Client: The target is the Tfp pilus assembly protein FimT from Rhizobium: MSMKTLILSAAIVFASTAAFAGGNVSVTSQSGTGNMAATGQVGHGNFSGIGQVGKGNYAQSLQSGKNNISATAQFGKANQSYTNQAGKANLSATVQFGHSNYSETDQSGKGNMSVTVQH

The starting design is a 71-residue minibinder: SPEDDEMIRAIEILLEILDLAEEENRRRLAAAKKKAGPKDRDEEEDLELIQRLLEEMKEQFRQLEEEAKQQ

How does it sit?

Consultant: Its two helices lie across the target's strands. On helix 1, Ile13, Leu14 and Ile17 cover small target residues, including Gly49, Gly51, Ala71 and Ala73, while Leu20 and Ala21 meet target Phe47. On helix 2, Ile50, Leu54, Met57 and Phe61 follow a nonpolar stretch from target Ile69 to Val115. All structures and outcomes here are computed predictions, untested by experiment.

Client: Briefly, what do the first step's substitutions, Glu6Arg, Arg9Met and Leu20Glu, do to binding?

Consultant: They are predicted to impair it, so the starting design stays. Originally, Glu6 and Arg9 rest against target Phe75, Glu6 also against target Phe97, and Leu20 against target Phe47. The variant cannot be placed reliably, so its contacts offer no explanation.

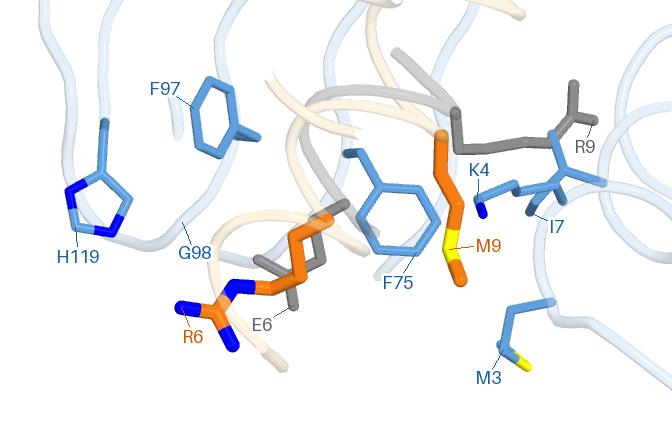
Glu6Arg and Arg9Met near target Phe75 and Phe97, with old side chains gray, new ones orange and target residues blue. Each close-up shows one of several predicted models, with close polar atoms joined by dashes; the text counts only contacts that most of the models share.

Client: Rank Glu24Phe against the starting design: which binds more strongly?

Consultant: The variant is predicted to be far stronger, and becomes the best design so far. On helix 1, Glu24 only grazes target Val25, whereas Phe24 settles against target Val25, Gly45, Asn46 and Phe47. The ring probably covers a largely nonpolar patch that suits a carboxylate poorly. Binder Arg28 also trades hydrogen bonds to the target backbone for one to target Asn67.

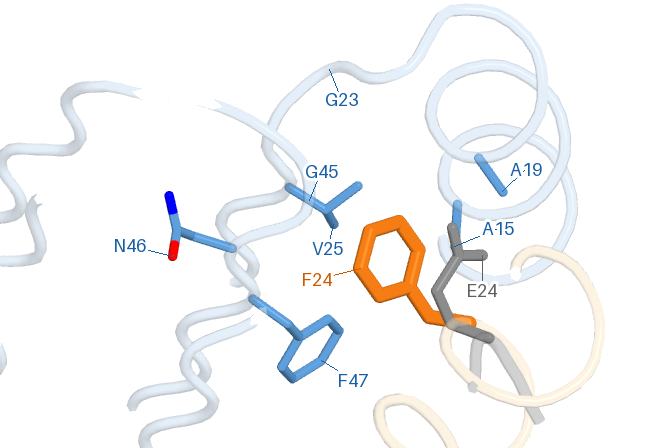
Glu24Phe beside target Val25, Gly45, Asn46 and Phe47.

Client: Is a variant with Leu20Glu, Phe24Leu, Asp46Pro and Ile50Met stronger than the best design so far?

Consultant: No, it is modelled as weaker, and is dropped. Leu24 keeps only target Val25, and Glu20 leaves target Phe47 for Ile7. On helix 2, Pro46 forfeits a salt bridge to target Lys110, while Met50 shifts toward target Leu91. Losing the ring and the charge pair plausibly hurts, though neither is isolated.

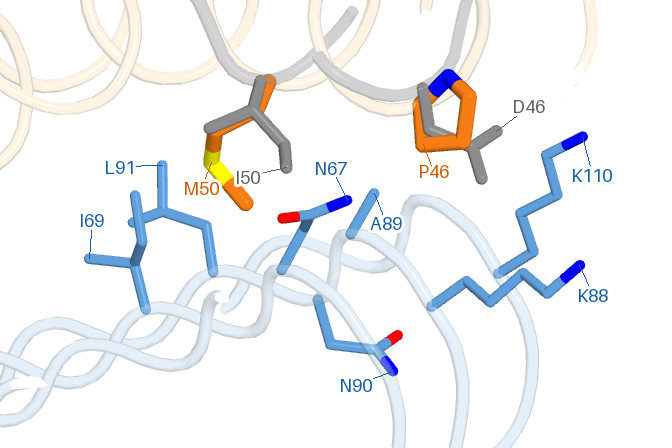
Ile50Met and Asp46Pro near target Ile69, Ala89, Leu91 and Lys110.

Client: Are Ile13Pro, Leu20Gly, Arg27Tyr and Phe61Met harmful or helpful to the complex?

Consultant: Very harmful, by prediction, so none is kept. Pro13 abandons target Gly51, Val53 and Ala73 for Met3, Met61 loses the ring's packing on target Ala93 and Val95, and Gly20 scarcely reaches target Phe47. Tyr27 gains target Ser16 and Ala19. Proline may distort helix 1, compounding the lost nonpolar coverage.

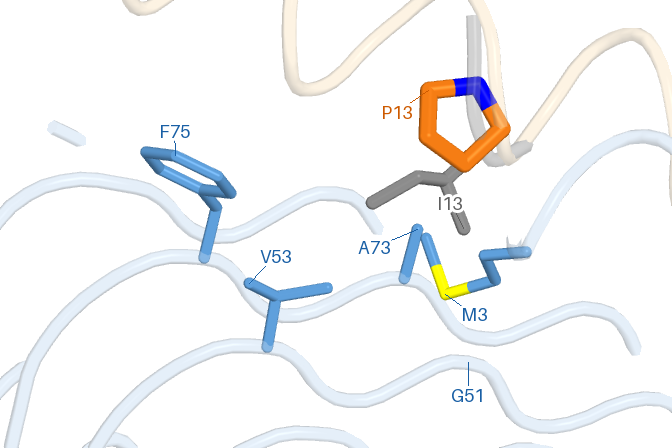
Ile13Pro near target Met3, Gly51, Val53 and Ala73.

Client: True or false: Asp5Glu weakens binding.

Consultant: False; predicted binding barely shifts, and Asp5 stays. Neither side chain makes lasting contact with the target from this helix 1 position, and the charge is unchanged.

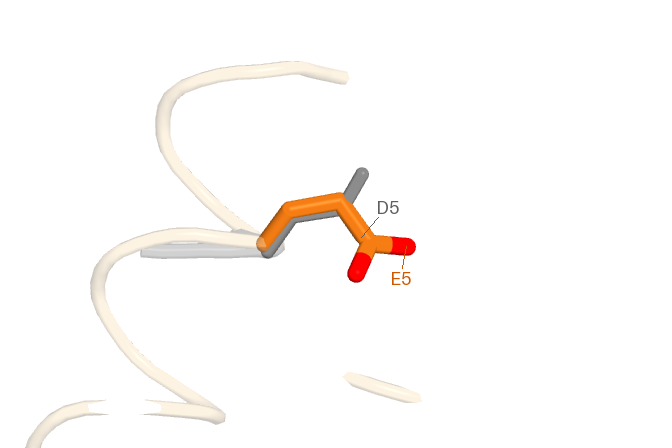
Asp5Glu, with no target residue close enough to draw.

Client: What do Ala10Lys, Leu18Glu and Leu20Met do to binding?

Consultant: They impair it severely in the prediction and are discarded. Beforehand, Ala10 meets target Phe97, Leu18 brushes target Ala71, and Leu20 meets target Phe47. New charges beside nonpolar surface may be costly, but no dependable arrangement emerges to check that against.

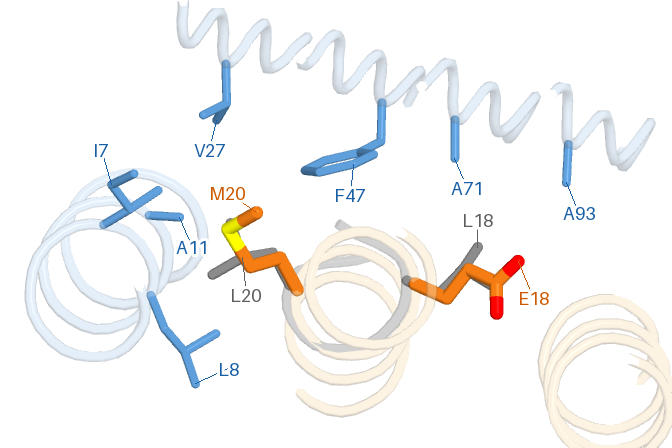
Leu20Met and Leu18Glu near target Phe47 and Ala71.

Client: Which binds more strongly, the best design so far or a variant with Met7Lys, Leu14Met, Glu16Gly and Arg28Asn?

Consultant: The variant is predicted to be stronger, and all four substitutions carry forward. Met14 keeps leucine's contacts around target Ala71, Ala73 and Val95 and adds Thr94, perhaps because its flexible chain fits this shallow surface. Lys7 still lies against target Phe97, Gly16 skims target Ile7, and Asn28 loses the hydrogen bond to target Asn67. No single substitution can take the credit.

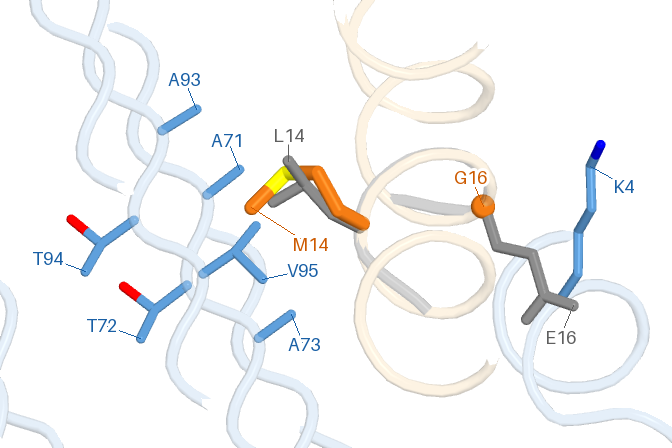
Leu14Met and Glu16Gly with target Lys4, Ala71, Ala73, Thr94 and Val95.

Client: Do Glu3Asp, Glu6Asp and Ile13Leu make a stronger binder?

Consultant: No, computed binding is equivalent, and they are not adopted. Position 3 remains marginal, and the shorter Asp6 keeps target Phe75 but loses Phe97. Leu13 swaps target Val53 for Ile7 while still covering Gly51 and Ala73, which suggests that a similar nonpolar side chain can serve there.

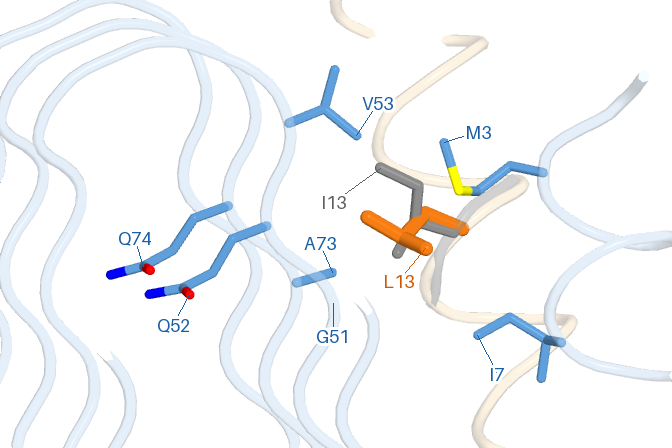
Ile13Leu near target Ile7, Gly51, Val53 and Ala73.

Client: Is Leu20Val harmful or helpful?

Consultant: Neither; it is predicted to be roughly neutral, so Leu20 stays at this step. Both side chains touch target Ile7, Ala11 and Phe47, so leucine's extra carbon seems to add little.

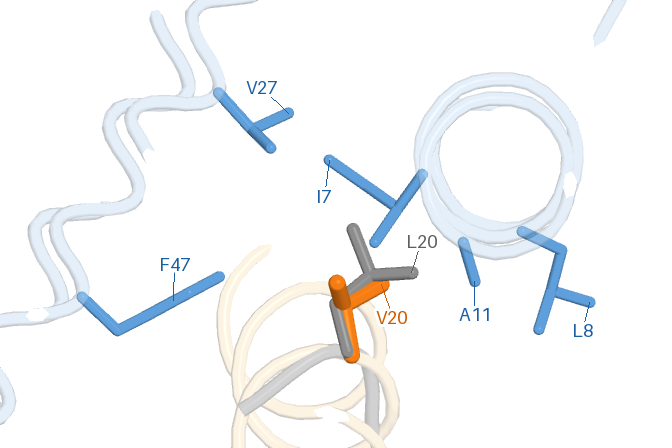
Leu20Val beside target Ile7, Ala11 and Phe47.

Client: True or false: Leu20Gly, Ile50Leu and Leu64Gln weaken binding.

Consultant: False, modelled binding strengthens, and all three join the best design so far. The contacts do not explain why. Gly20 gives up most contact with target Ile7, Ala11 and Phe47. On helix 2, Leu50 meets target Asn67, Ile69 and Ala89 just as isoleucine does, and position 64 hardly reaches target Val117 either way.

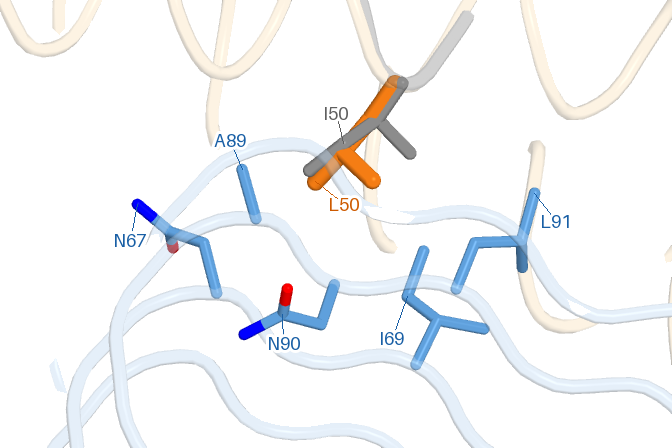
Ile50Leu beside target Asn67, Ile69 and Ala89.

Client: Briefly, how does Glu23Gln affect binding?

Consultant: No real effect is predicted, and Glu23 stays. Glutamate rests on target Ala15, while glutamine only grazes it. Neither that contact nor the charge appears important.

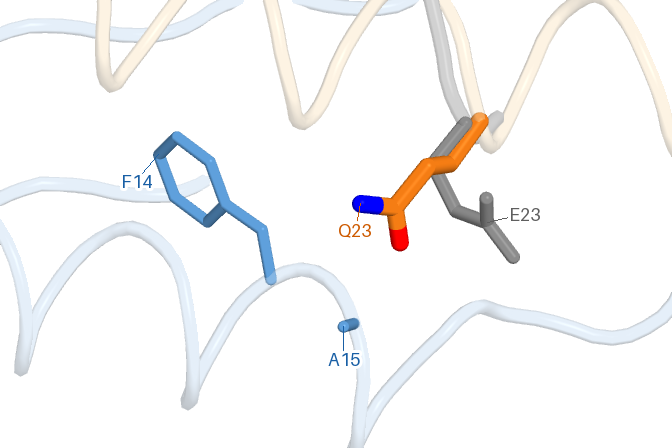
Glu23Gln near target Phe14 and Ala15.

Client: How does a variant with Glu6Ala, Ala21Asn and Leu47Ile rank?

Consultant: The best design so far is expected to bind far more strongly, and stands. Each position keeps its target partners: Phe75 and Phe97 for Ala6, Phe47 and Ile69 for Asn21, and Asn67 for Ile47. That leaves the drop unexplained, although a larger, polar asparagine may sit badly against two nonpolar side chains.

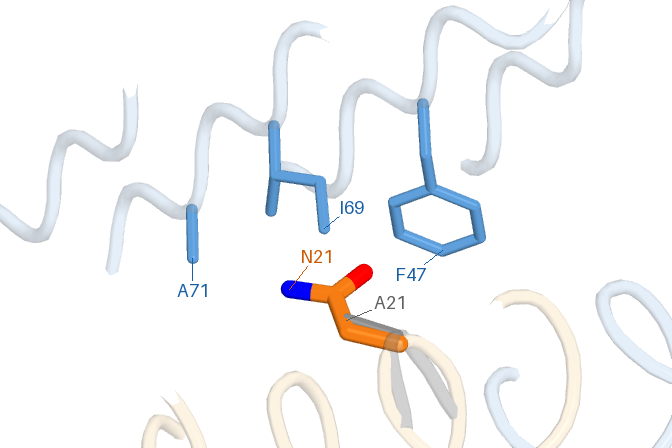
Ala21Asn beside target Phe47, Ile69 and Ala71.

Client: Is the variant with Arg9Tyr, Glu12Trp and Glu23Leu a stronger binder?

Consultant: No, it is predicted to be equivalent and is set aside. Tyr9 keeps target Phe75 and adds Met3 and Ile7. Trp12 leans on target Lys4 and Ile7, where glutamate only brushes Lys4, and Leu23 loosens contact with target Ala15. Extra contact with the target's helix seems to earn little.

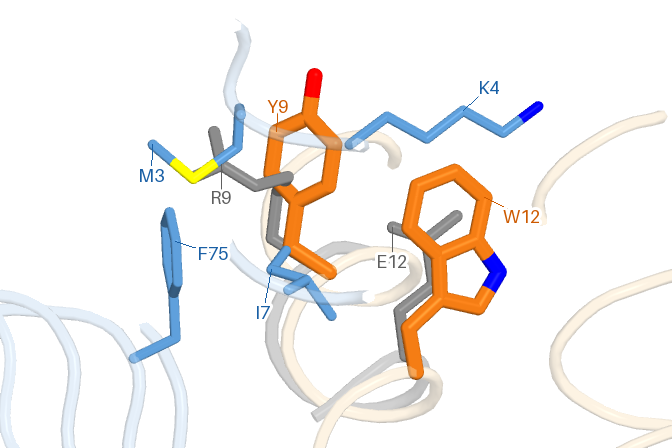
Arg9Tyr and Glu12Trp near target Met3, Lys4, Ile7 and Phe75.

Client: Do Arg9Asp, Met14Gln and Phe61Tyr harm or help the complex?

Consultant: They harm it in the prediction and are not kept. Asp9 still meets target Phe75, while Tyr61 loses target Val115. Gln14 forms hydrogen bonds to the backbone of target Ala71 and Thr94 but loses Thr72 and Ala93. Those bonds may not repay the cost of burying polar groups on this nonpolar surface.

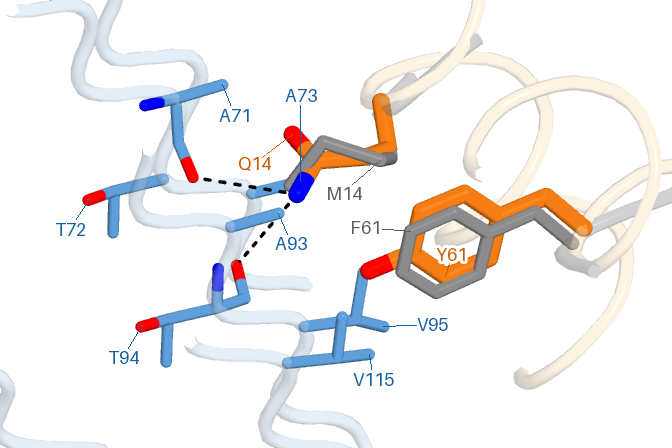
Met14Gln and Phe61Tyr near target Ala71, Ala93, Thr94 and Val115.

Client: True or false: Arg9Ala, Glu12Gln and Ala31Glu make a weaker binder.

Consultant: False; computed binding hardly moves, and the design stays as it is. Ala9 still reaches target Phe75, Gln12 loses a faint contact with target Lys4, and Glu31 firms up one with the target's Ala21. These helix 1 positions appear tolerant.

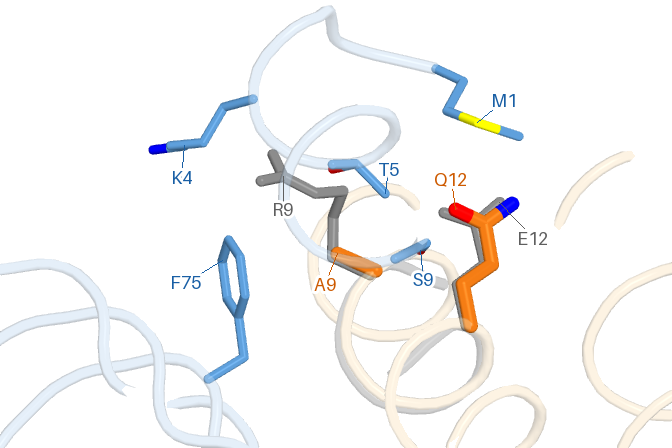
Arg9Ala and Glu12Gln near target Lys4 and Phe75.

Client: What happens to binding with Ala21Asn, Phe24Leu, Asp46Asn and Met57Phe?

Consultant: It is predicted to fall sharply, so none is retained. The variant has no trustworthy placement, leaving only the old contacts to go on. Binder Ala21 and Phe24 both meet target Phe47, Asp46 pairs with target Lys110, and Met57 covers target Leu91, Ala93, Met113 and Val115. Disturbing these together may remove several anchors.

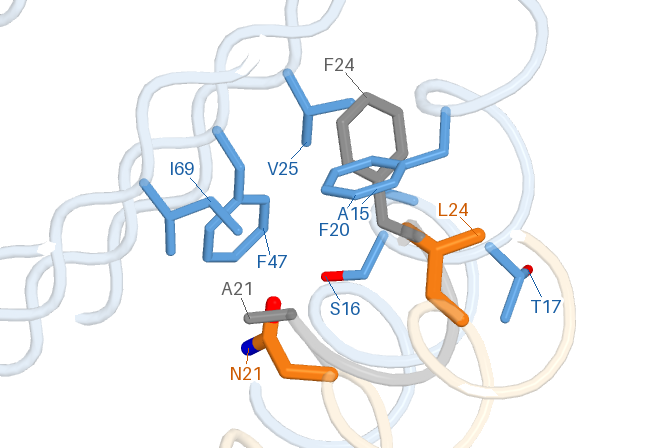
Phe24Leu and Ala21Asn near target Val25, Phe47 and Ile69.

Client: Rank Arg9Pro, Gly16Pro, Gly20Gln and Asn25Thr, together, against the best design so far.

Consultant: The best design so far is modelled as far stronger, and stays. Pro9 loses target Phe75, Pro16 loses a slight touch on target Ile7, and binder Glu3 and Glu6 lose their hold on target His119, Phe75 and Phe97. Gln20 gains packing on target Phe47, while position 25 still skims target Ile69. Prolines lack the backbone hydrogen that a helix relies on, so they probably disrupt helix 1.

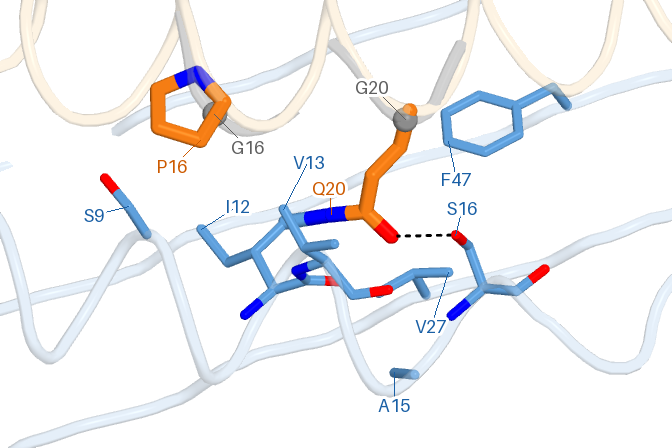
Gly20Gln and Gly16Pro near target Ile12, Ala15 and Phe47.

Client: Which design is best overall?

Consultant: The one carrying Met7Lys, Leu14Met, Glu16Gly, Leu20Gly, Glu24Phe, Arg28Asn, Ile50Leu and Leu64Gln. It is predicted to bind far better than the start, with a confidently modelled interface.

Its sequence is: SPEDDEKIRAIEIMLGILDGAEEFNRRNLAAAKKKAGPKDRDEEEDLELLQRLLEEMKEQFRQQEEEAKQQ

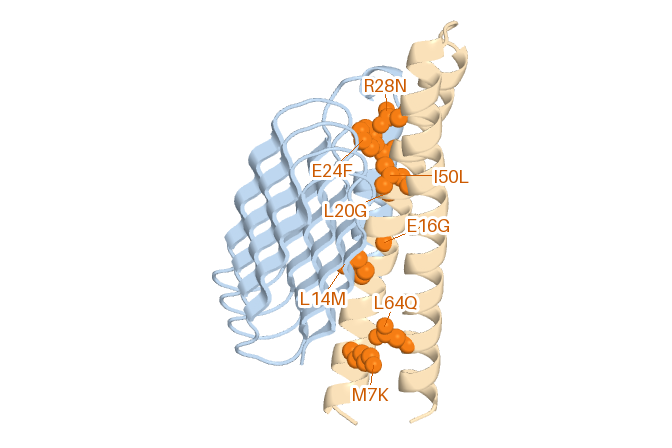
The whole final complex, with the target pale blue, the binder pale orange and side chains that differ from the start as orange spheres.

Client: What does this target want from a binder?

Consultant: The predictions favor nonpolar coverage of its strands. The clearest case is phenylalanine at binder position 24, against target Val25 and Phe47, the only gain traced to a single substitution. Along helix 1, they favor isoleucine or leucine at 13, methionine at 14 and a small alanine at 21, although that evidence comes from combined substitutions. Binder Ile17, never varied, completes this face.

On helix 2, the favored design lays Leu50, Leu54, Met57 and Phe61 across target Ile69, Leu91, Ala93, Val95 and Val115, with the acidic Asp46 paired to target Lys110.

Binder positions 5, 9, 12 and 23 accept some variation, and position 20 needs no large side chain. The predictions argue against prolines within the helices, polar or charged replacements at 10, 14, 18 and 21, and shrinking the ring at 24. Each appears only in variants expected to bind more weakly, though always alongside other changes.